# Nanobody substitutions at the interface with a Conexibacter XRE-family regulator

The target was an XRE-family transcriptional regulator from Conexibacter, or possibly one domain of it.

Target sequence: MFVSNGRTPPSPLARTIRQLRRDRELSQEALANAAGVHPKHLSEIERGNKDPRASTVARLADALGVSIGELYGQPGGDEPGASG

Starting nanobody sequence: QLQLVESGGGLVQAGGSMRLSCAASGTRYIARMGWHRQAPGKQRELVARIAANTIEYDDSVKGRFTISRDNTKNTVYLQMNSLKVEDTAVYYCAAEVVGRLSSPSGFLSYWGQGTQVTVSS

In silico complex, binder last:
Amino acid sequence: MFVSNGRTPPSPLARTIRQLRRDRELSQEALANAAGVHPKHLSEIERGNKDPRASTVARLADALGVSIGELYGQPGGDEPGASG
Amino acid sequence: QLQLVESGGGLVQAGGSMRLSCAASGTRYIARMGWHRQAPGKQRELVARIAANTIEYDDSVKGRFTISRDNTKNTVYLQMNSLKVEDTAVYYCAAEVVGRLSSPSGFLSYWGQGTQVTVSS
């Protein structure tokens, strides 16, 4: 049986960017243009073929409407609110 | 479709303060929101813009204006302090969304109707 749990998973950043983009029904071209990156570069980032610079990650996060922490799997900030 | 409703404009004395608000309604997420202004006879110019991770101000308002955003209500605020006569303009709320899979690439901009801010000496 194939099991992938014993190795570092593929770039979580790449998967999160792709998931958020798809959830928002955005083409790679639309997201790339909004983030000021070439569509080819976004395609390579989403496939895990290139590690984006921090500035590129910030622009992608802004275009997707999420914090940088959310791209890395953090729940939007510090602690949940008291009413939460 | 996205609708923007500005409020908070009016007349204020130089040195005074005013707060503008803009509420966006619709089902689309919003990547960036901001304020632009247009003085009589001039082009519309960026005042402040806020995204999830970045804030940008025009140099002429730095230290006097503060933009903030309540993402739970898609509402942006512009706190304007130490107002000057040169701040007199129509202030427009703007919201930017990224186009959908079958839409044109890049940002789509939505604009409010504008609210007059008049600063008297």

All structures and effects on binding were computed rather than measured, and may be mistaken.

## The three CDR loops

Candidate 1 combined the binder substitutions A51→Y and N53→H in CDR2 with G106→H in CDR3 (numbered sequentially along the chain). The starting design, the first incumbent, had no reliable placement on the target, so its contacts were unknown. The candidate was predicted to bind less avidly than the incumbent. Its own placement was also uncertain, and no single substitution could be blamed.

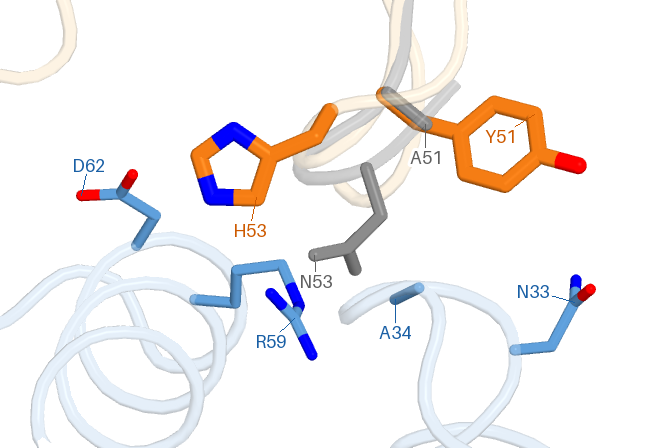
N53→H and A51→Y near target N33, A34, R59 and D62, with the old binder superposed on the new pose (old side chains gray, new ones orange, target residues blue). Here and below, any dashes link polar atoms that lie close in one sampled model; only those that persist from model to model count as bonds in the text.

Candidate 2 carried N53→L alone, replacing a polar amide of unknown contacts with a hydrophobic side chain. In the model, the binder appeared to bind less tightly. No dependable pose emerged to explain why.

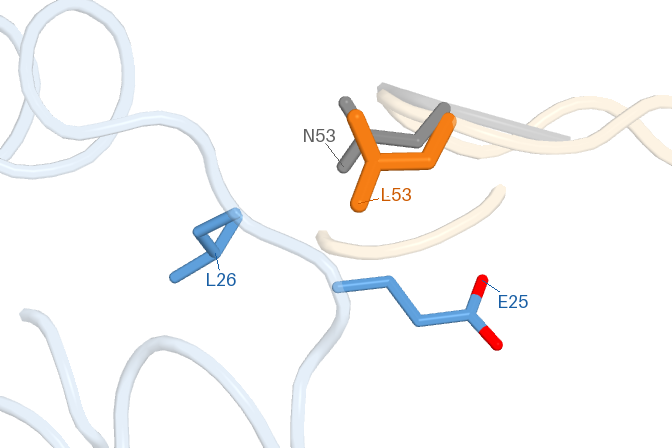
N53→L near target E25 and L26, with the old binder superposed on the new pose.

Candidate 3 introduced F107→R in CDR3, where the phenylalanine had no assignable partner. With arginine in place, predicted binding was worse. Exchanging an aromatic ring for a charge may have removed useful nonpolar surface, but the pose remained unresolved.

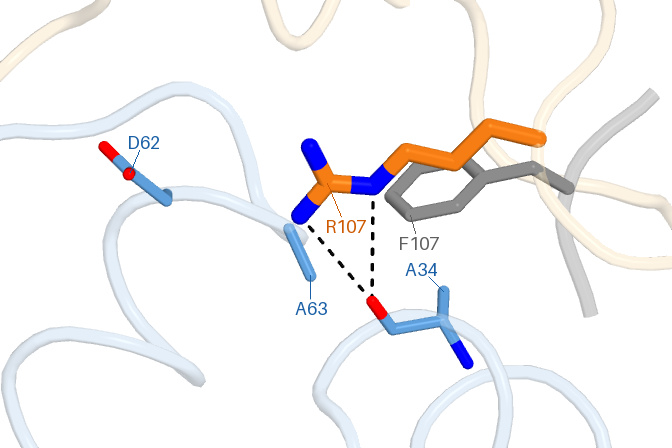
F107→R with target A34, D62 and A63.

Candidate 4 enlarged a CDR1 residue of undetermined contacts through A31→L. The substitution was computed to be harmful to binding. Leucine may have been too bulky, although there was no trustworthy complex in which to check this.

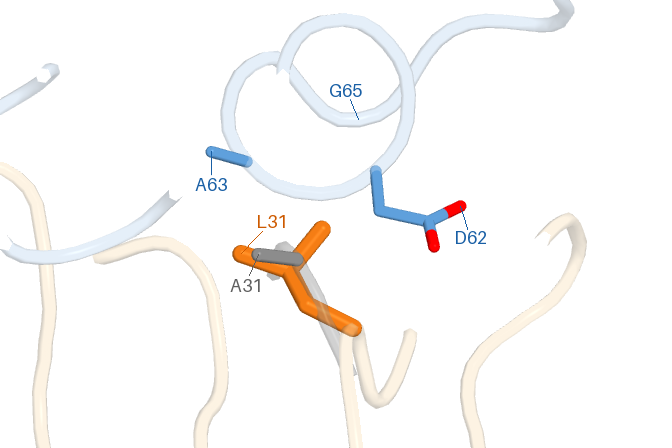
A31→L with target D62, A63 and G65.

Candidate 5 joined Y29→F and A31→V in CDR1 to S105→D in CDR3, all at positions without established contacts. This binder was expected to bind less avidly than the incumbent. Its pose was uncertain, and the effects of losing a hydroxyl, adding a branch and introducing a charge could not be separated. The starting design remained the incumbent.

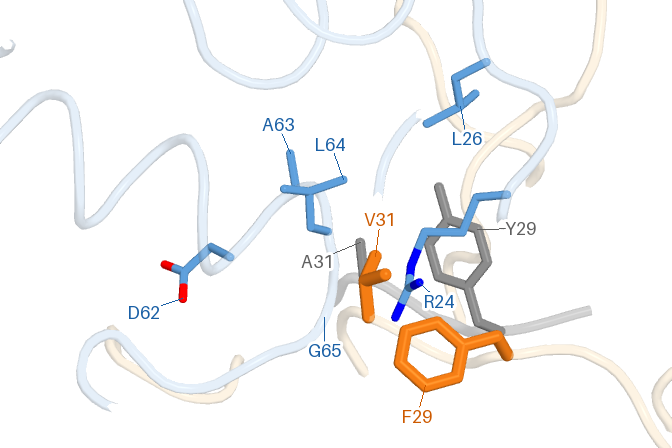
Y29→F and A31→V with target R24, L26 and D62 through G65.

## CDR2 residues 51–53 and the CDR3 loop

Candidate 6 carried A52→P in CDR2, replacing an alanine whose partners were likewise unknown. With proline, the modelled binder appeared to bind more tightly, and it became the incumbent. The complex now had a well-defined pose, with binder P52 resting against target D62, G65 and V66, where a helix gives way to a loop. Proline restricts the backbone, so it may have held CDR2 in a suitable shape while its ring supplied nonpolar contact.

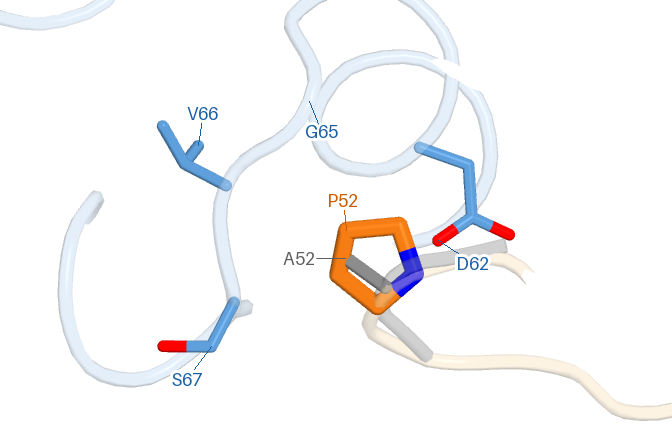
A52→P with target D62, G65, V66 and S67.

Candidate 7 added V98→I, G99→K and G106→Q in CDR3. Binder V98 had nestled among target L26, A30, A34 and A63, while G99 grazed target A30 and G106 grazed target A34. With these substitutions in place, predicted binding was far worse. The pose was no longer reliable. Crowding at the hydrophobic patch or loss of glycine-specific backbone angles could each have contributed.

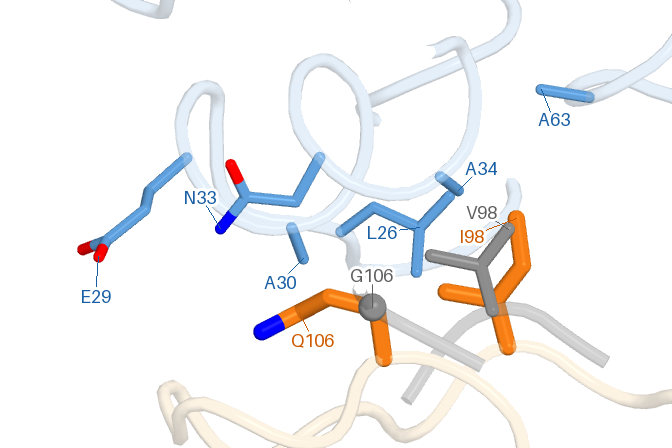
V98→I and G106→Q with target L26, E29, A30, N33, A34 and A63.

Candidate 8 lengthened a CDR2 side chain by one methylene through N53→Q. Binder N53 had hydrogen-bonded to target D62 through both backbone and side chain, and also to the backbone of target V66 and I68, while lying against D62, S67 and I68. The substitution was predicted to be harmful to binding. The binder could no longer be placed with confidence. Because glutamine retains the amide, the result suggested that the group's reach mattered as well as its chemistry.

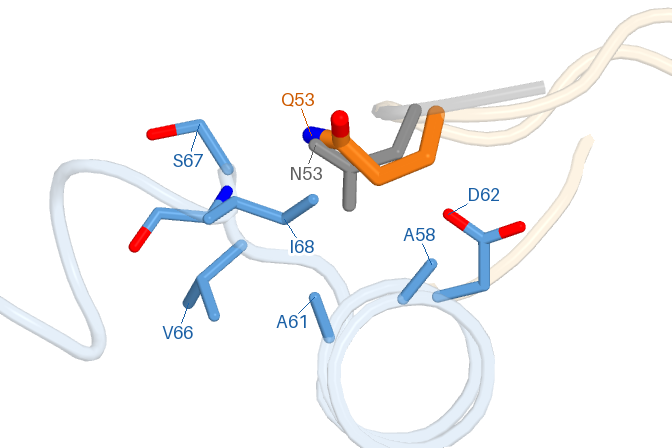
N53→Q with target A58, A61, D62, V66, S67 and I68.

Candidate 9 introduced A51→R, where the binder's alanine had sat against target D62. This binder was expected to bind far less avidly than the incumbent. No dependable pose remained. Although arginine can pair with aspartate, a site suited to a methyl group probably lacked room for it.

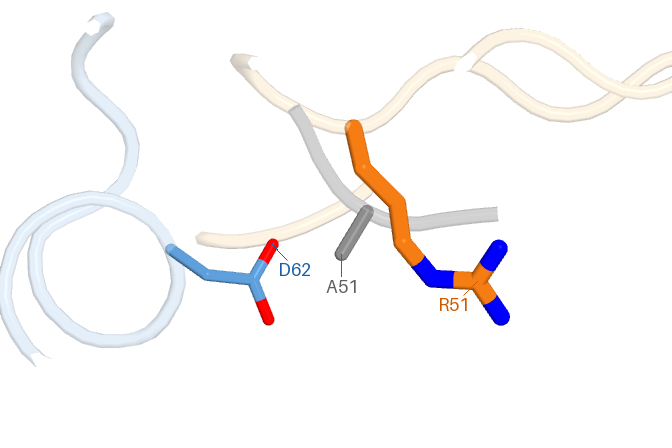
A51→R with target D62.

Candidate 10 carried G99→P, at a CDR3 glycine that had only brushed target A30. In the model, the binder appeared to bind more tightly, and P99 joined P52 in the incumbent. The new proline made only glancing contact with target L26 and A30, so the gain more likely came from stiffening the loop beside binder V98 than from added packing.

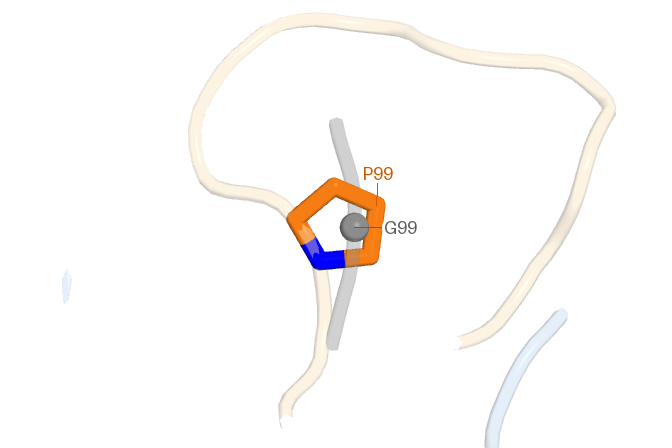
G99→P, with no target residue near enough to be drawn.

Candidate 11 combined A51→S, P52→A and P99→Y. Binder A51 had contacted target D62, P52 had rested on target D62, G65 and V66, and P99 had skimmed target L26 and A30. With all three in place, computed binding was far worse. The placement became uncertain again. Removing two previously favorable prolines was a plausible cause, though the incoming serine and tyrosine could also have contributed.

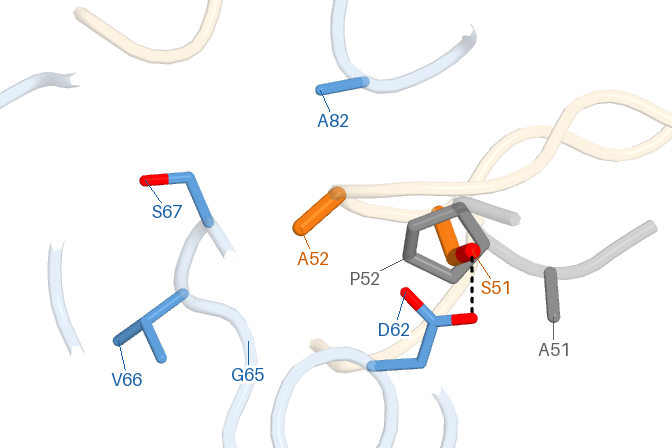
P52→A and A51→S with target D62, G65, V66, S67 and A82.

Candidate 12 used V98→G to remove the binder side chain seated among target L26, A30, A34 and A63. The substitution was predicted to be very harmful to binding. No reliable pose survived. Glycine presumably left the hydrophobic patch uncovered and may also have loosened CDR3.

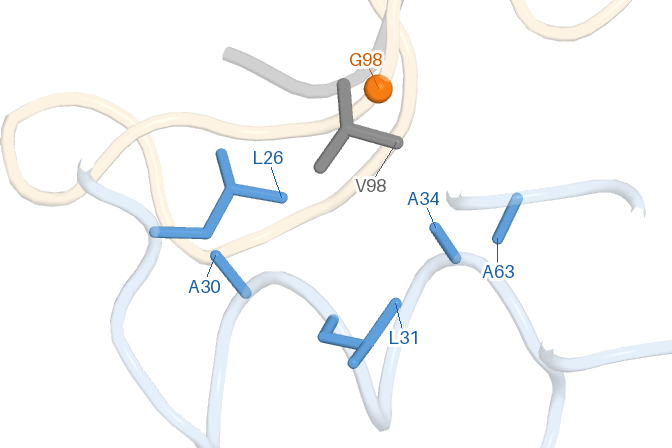
V98→G with target L26, A30, L31, A34 and A63, the variant superposed on the earlier design's pose.

Candidate 13 brought together L101→Y, S102→P and S105→G, at CDR3 positions that had made no consistent contact with the target. This binder was expected to bind more avidly than the incumbent, and all three substitutions were carried forward. Binder P102 now lay against target E29 and A30, Y101 lightly touched A30, and G105 still had no stable partner. New packing on this helix or a better loop shape may have helped, but no substitution was tested alone.

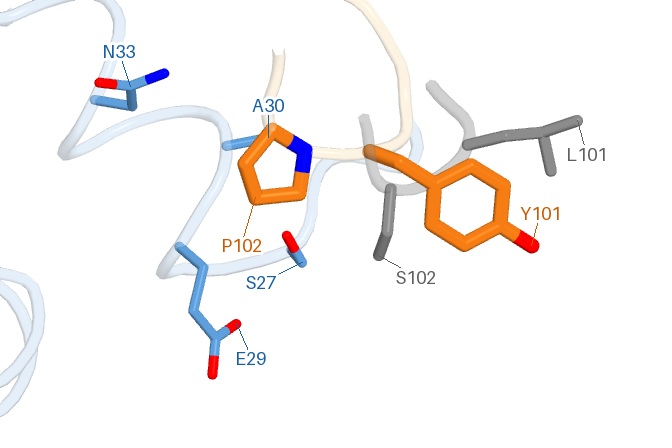
S102→P and L101→Y near target S27, E29, A30 and N33, with the old binder superposed on the new pose.

Candidate 14 introduced N53→K, replacing the binder asparagine that hydrogen-bonded to target D62 and the backbone of V66 and I68. With lysine, the modelled binder appeared to bind far less tightly. Its position on the target became indeterminate. A positive charge near D62 apparently could not replace a short amide able both to donate and to accept hydrogen bonds, in keeping with the results for leucine and glutamine.

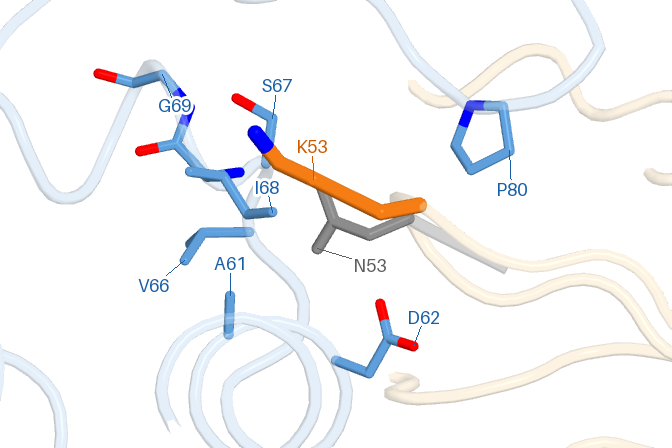
N53→K near target A61, D62 and V66 through G69, the variant superposed on the earlier design's pose.

## CDR1 and the base of CDR3

Candidate 15 carried A31→S, where the binder's alanine had leaned on target A63. With serine in place, predicted binding was about the same, and the incumbent was retained. S31 kept that contact and added a hydrogen bond to the A63 backbone, but binder Y29 lost its own bond to that backbone and its contact with target G65. One hydrogen bond seemed to have been traded for another.

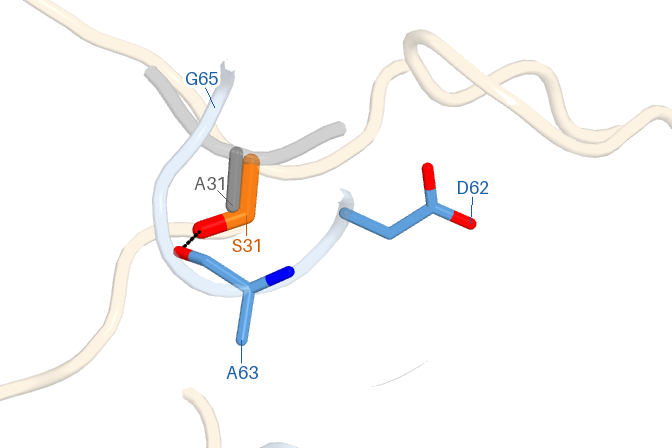
A31→S with target D62, A63 and G65.

Candidate 16 introduced V97→T at a binder position with no persistent target contact. The substitution was computed to be beneficial to binding and was kept. T97 had no steady partner either, but binder R28 gained a hydrogen bond to the backbone of target R24 and binder F107 gained contact with target A63, while binder Y29 lost contact with target G65. The effect was probably indirect, with the similarly shaped but more polar threonine adjusting how the loops sat.

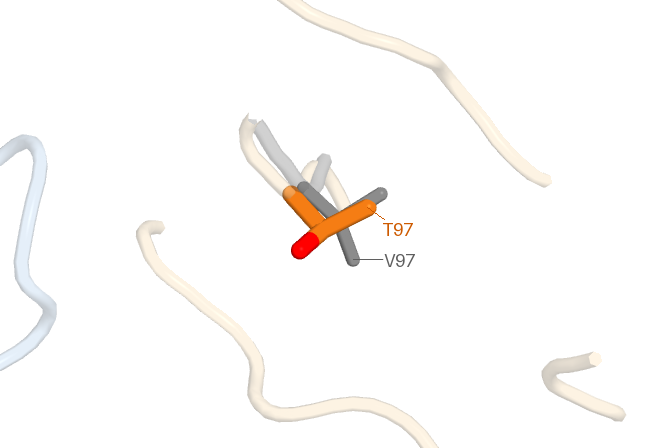
V97→T, with no target residue close enough to be shown.

## The assembled interface

Candidate 16 was the best design overall, with a confidently modelled interface and far better predicted binding than the start. It carried A52→P, V97→T, G99→P, L101→Y, S102→P and S105→G.

Final nanobody sequence: QLQLVESGGGLVQAGGSMRLSCAASGTRYIARMGWHRQAPGKQRELVARIAPNTIEYDDSVKGRFTISRDNTKNTVYLQMNSLKVEDTAVYYCAAETVPRYPSPGGFLSYWGQGTQVTVSS

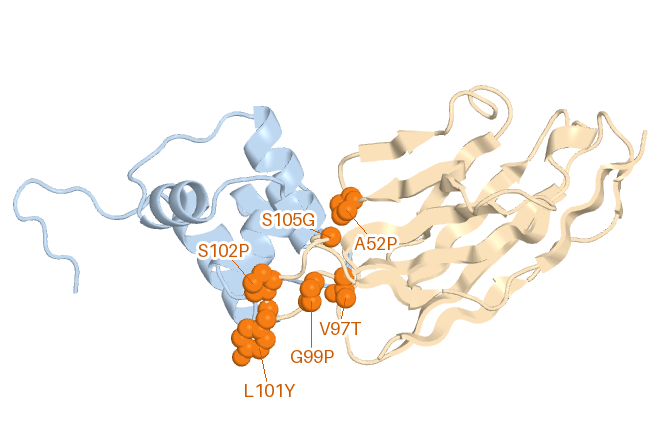
The whole final complex, with the target pale blue, the binder pale orange and side chains that differ from the start as orange spheres.

The predictions favored a binder that engaged two neighboring parts of the target. At target D62 and the stretch from G65 to I68, they favored a compact CDR2: a small alanine at 51, a rigid proline at 52, and an asparagine at 53 to bridge the aspartate and the target backbone. Binder T54 supplied a further hydrogen bond to D62.

At the hydrophobic patch of target L26, A30, A34 and A63, they favored nonpolar side chains, with valine at binder position 98 and phenylalanine at 107. A small residue at 31, alanine or serine, suited the contact with target A63. Nearby, CDR3 fared better with proline at 99, threonine at 97, and Y101, P102 and G105 as a set. Binder Y29 lay against target R24 and L64 and bonded to the A63 backbone. Binder R28 bonded to the target R24 backbone, and binder R100 formed a salt bridge with target E25 and a backbone hydrogen bond with S27, although neither arginine was varied.

The predictions argued against bulk at binder positions 31 and 51, replacing N53 even with glutamine, removing the V98 side chain, and placing arginine at 107. Long, positively charged residues at 51 or 53 fared poorly despite the nearby target D62. Overall, the models favored short, closely fitting side chains at the main contacts, supported by prolines that probably held the loops in shape.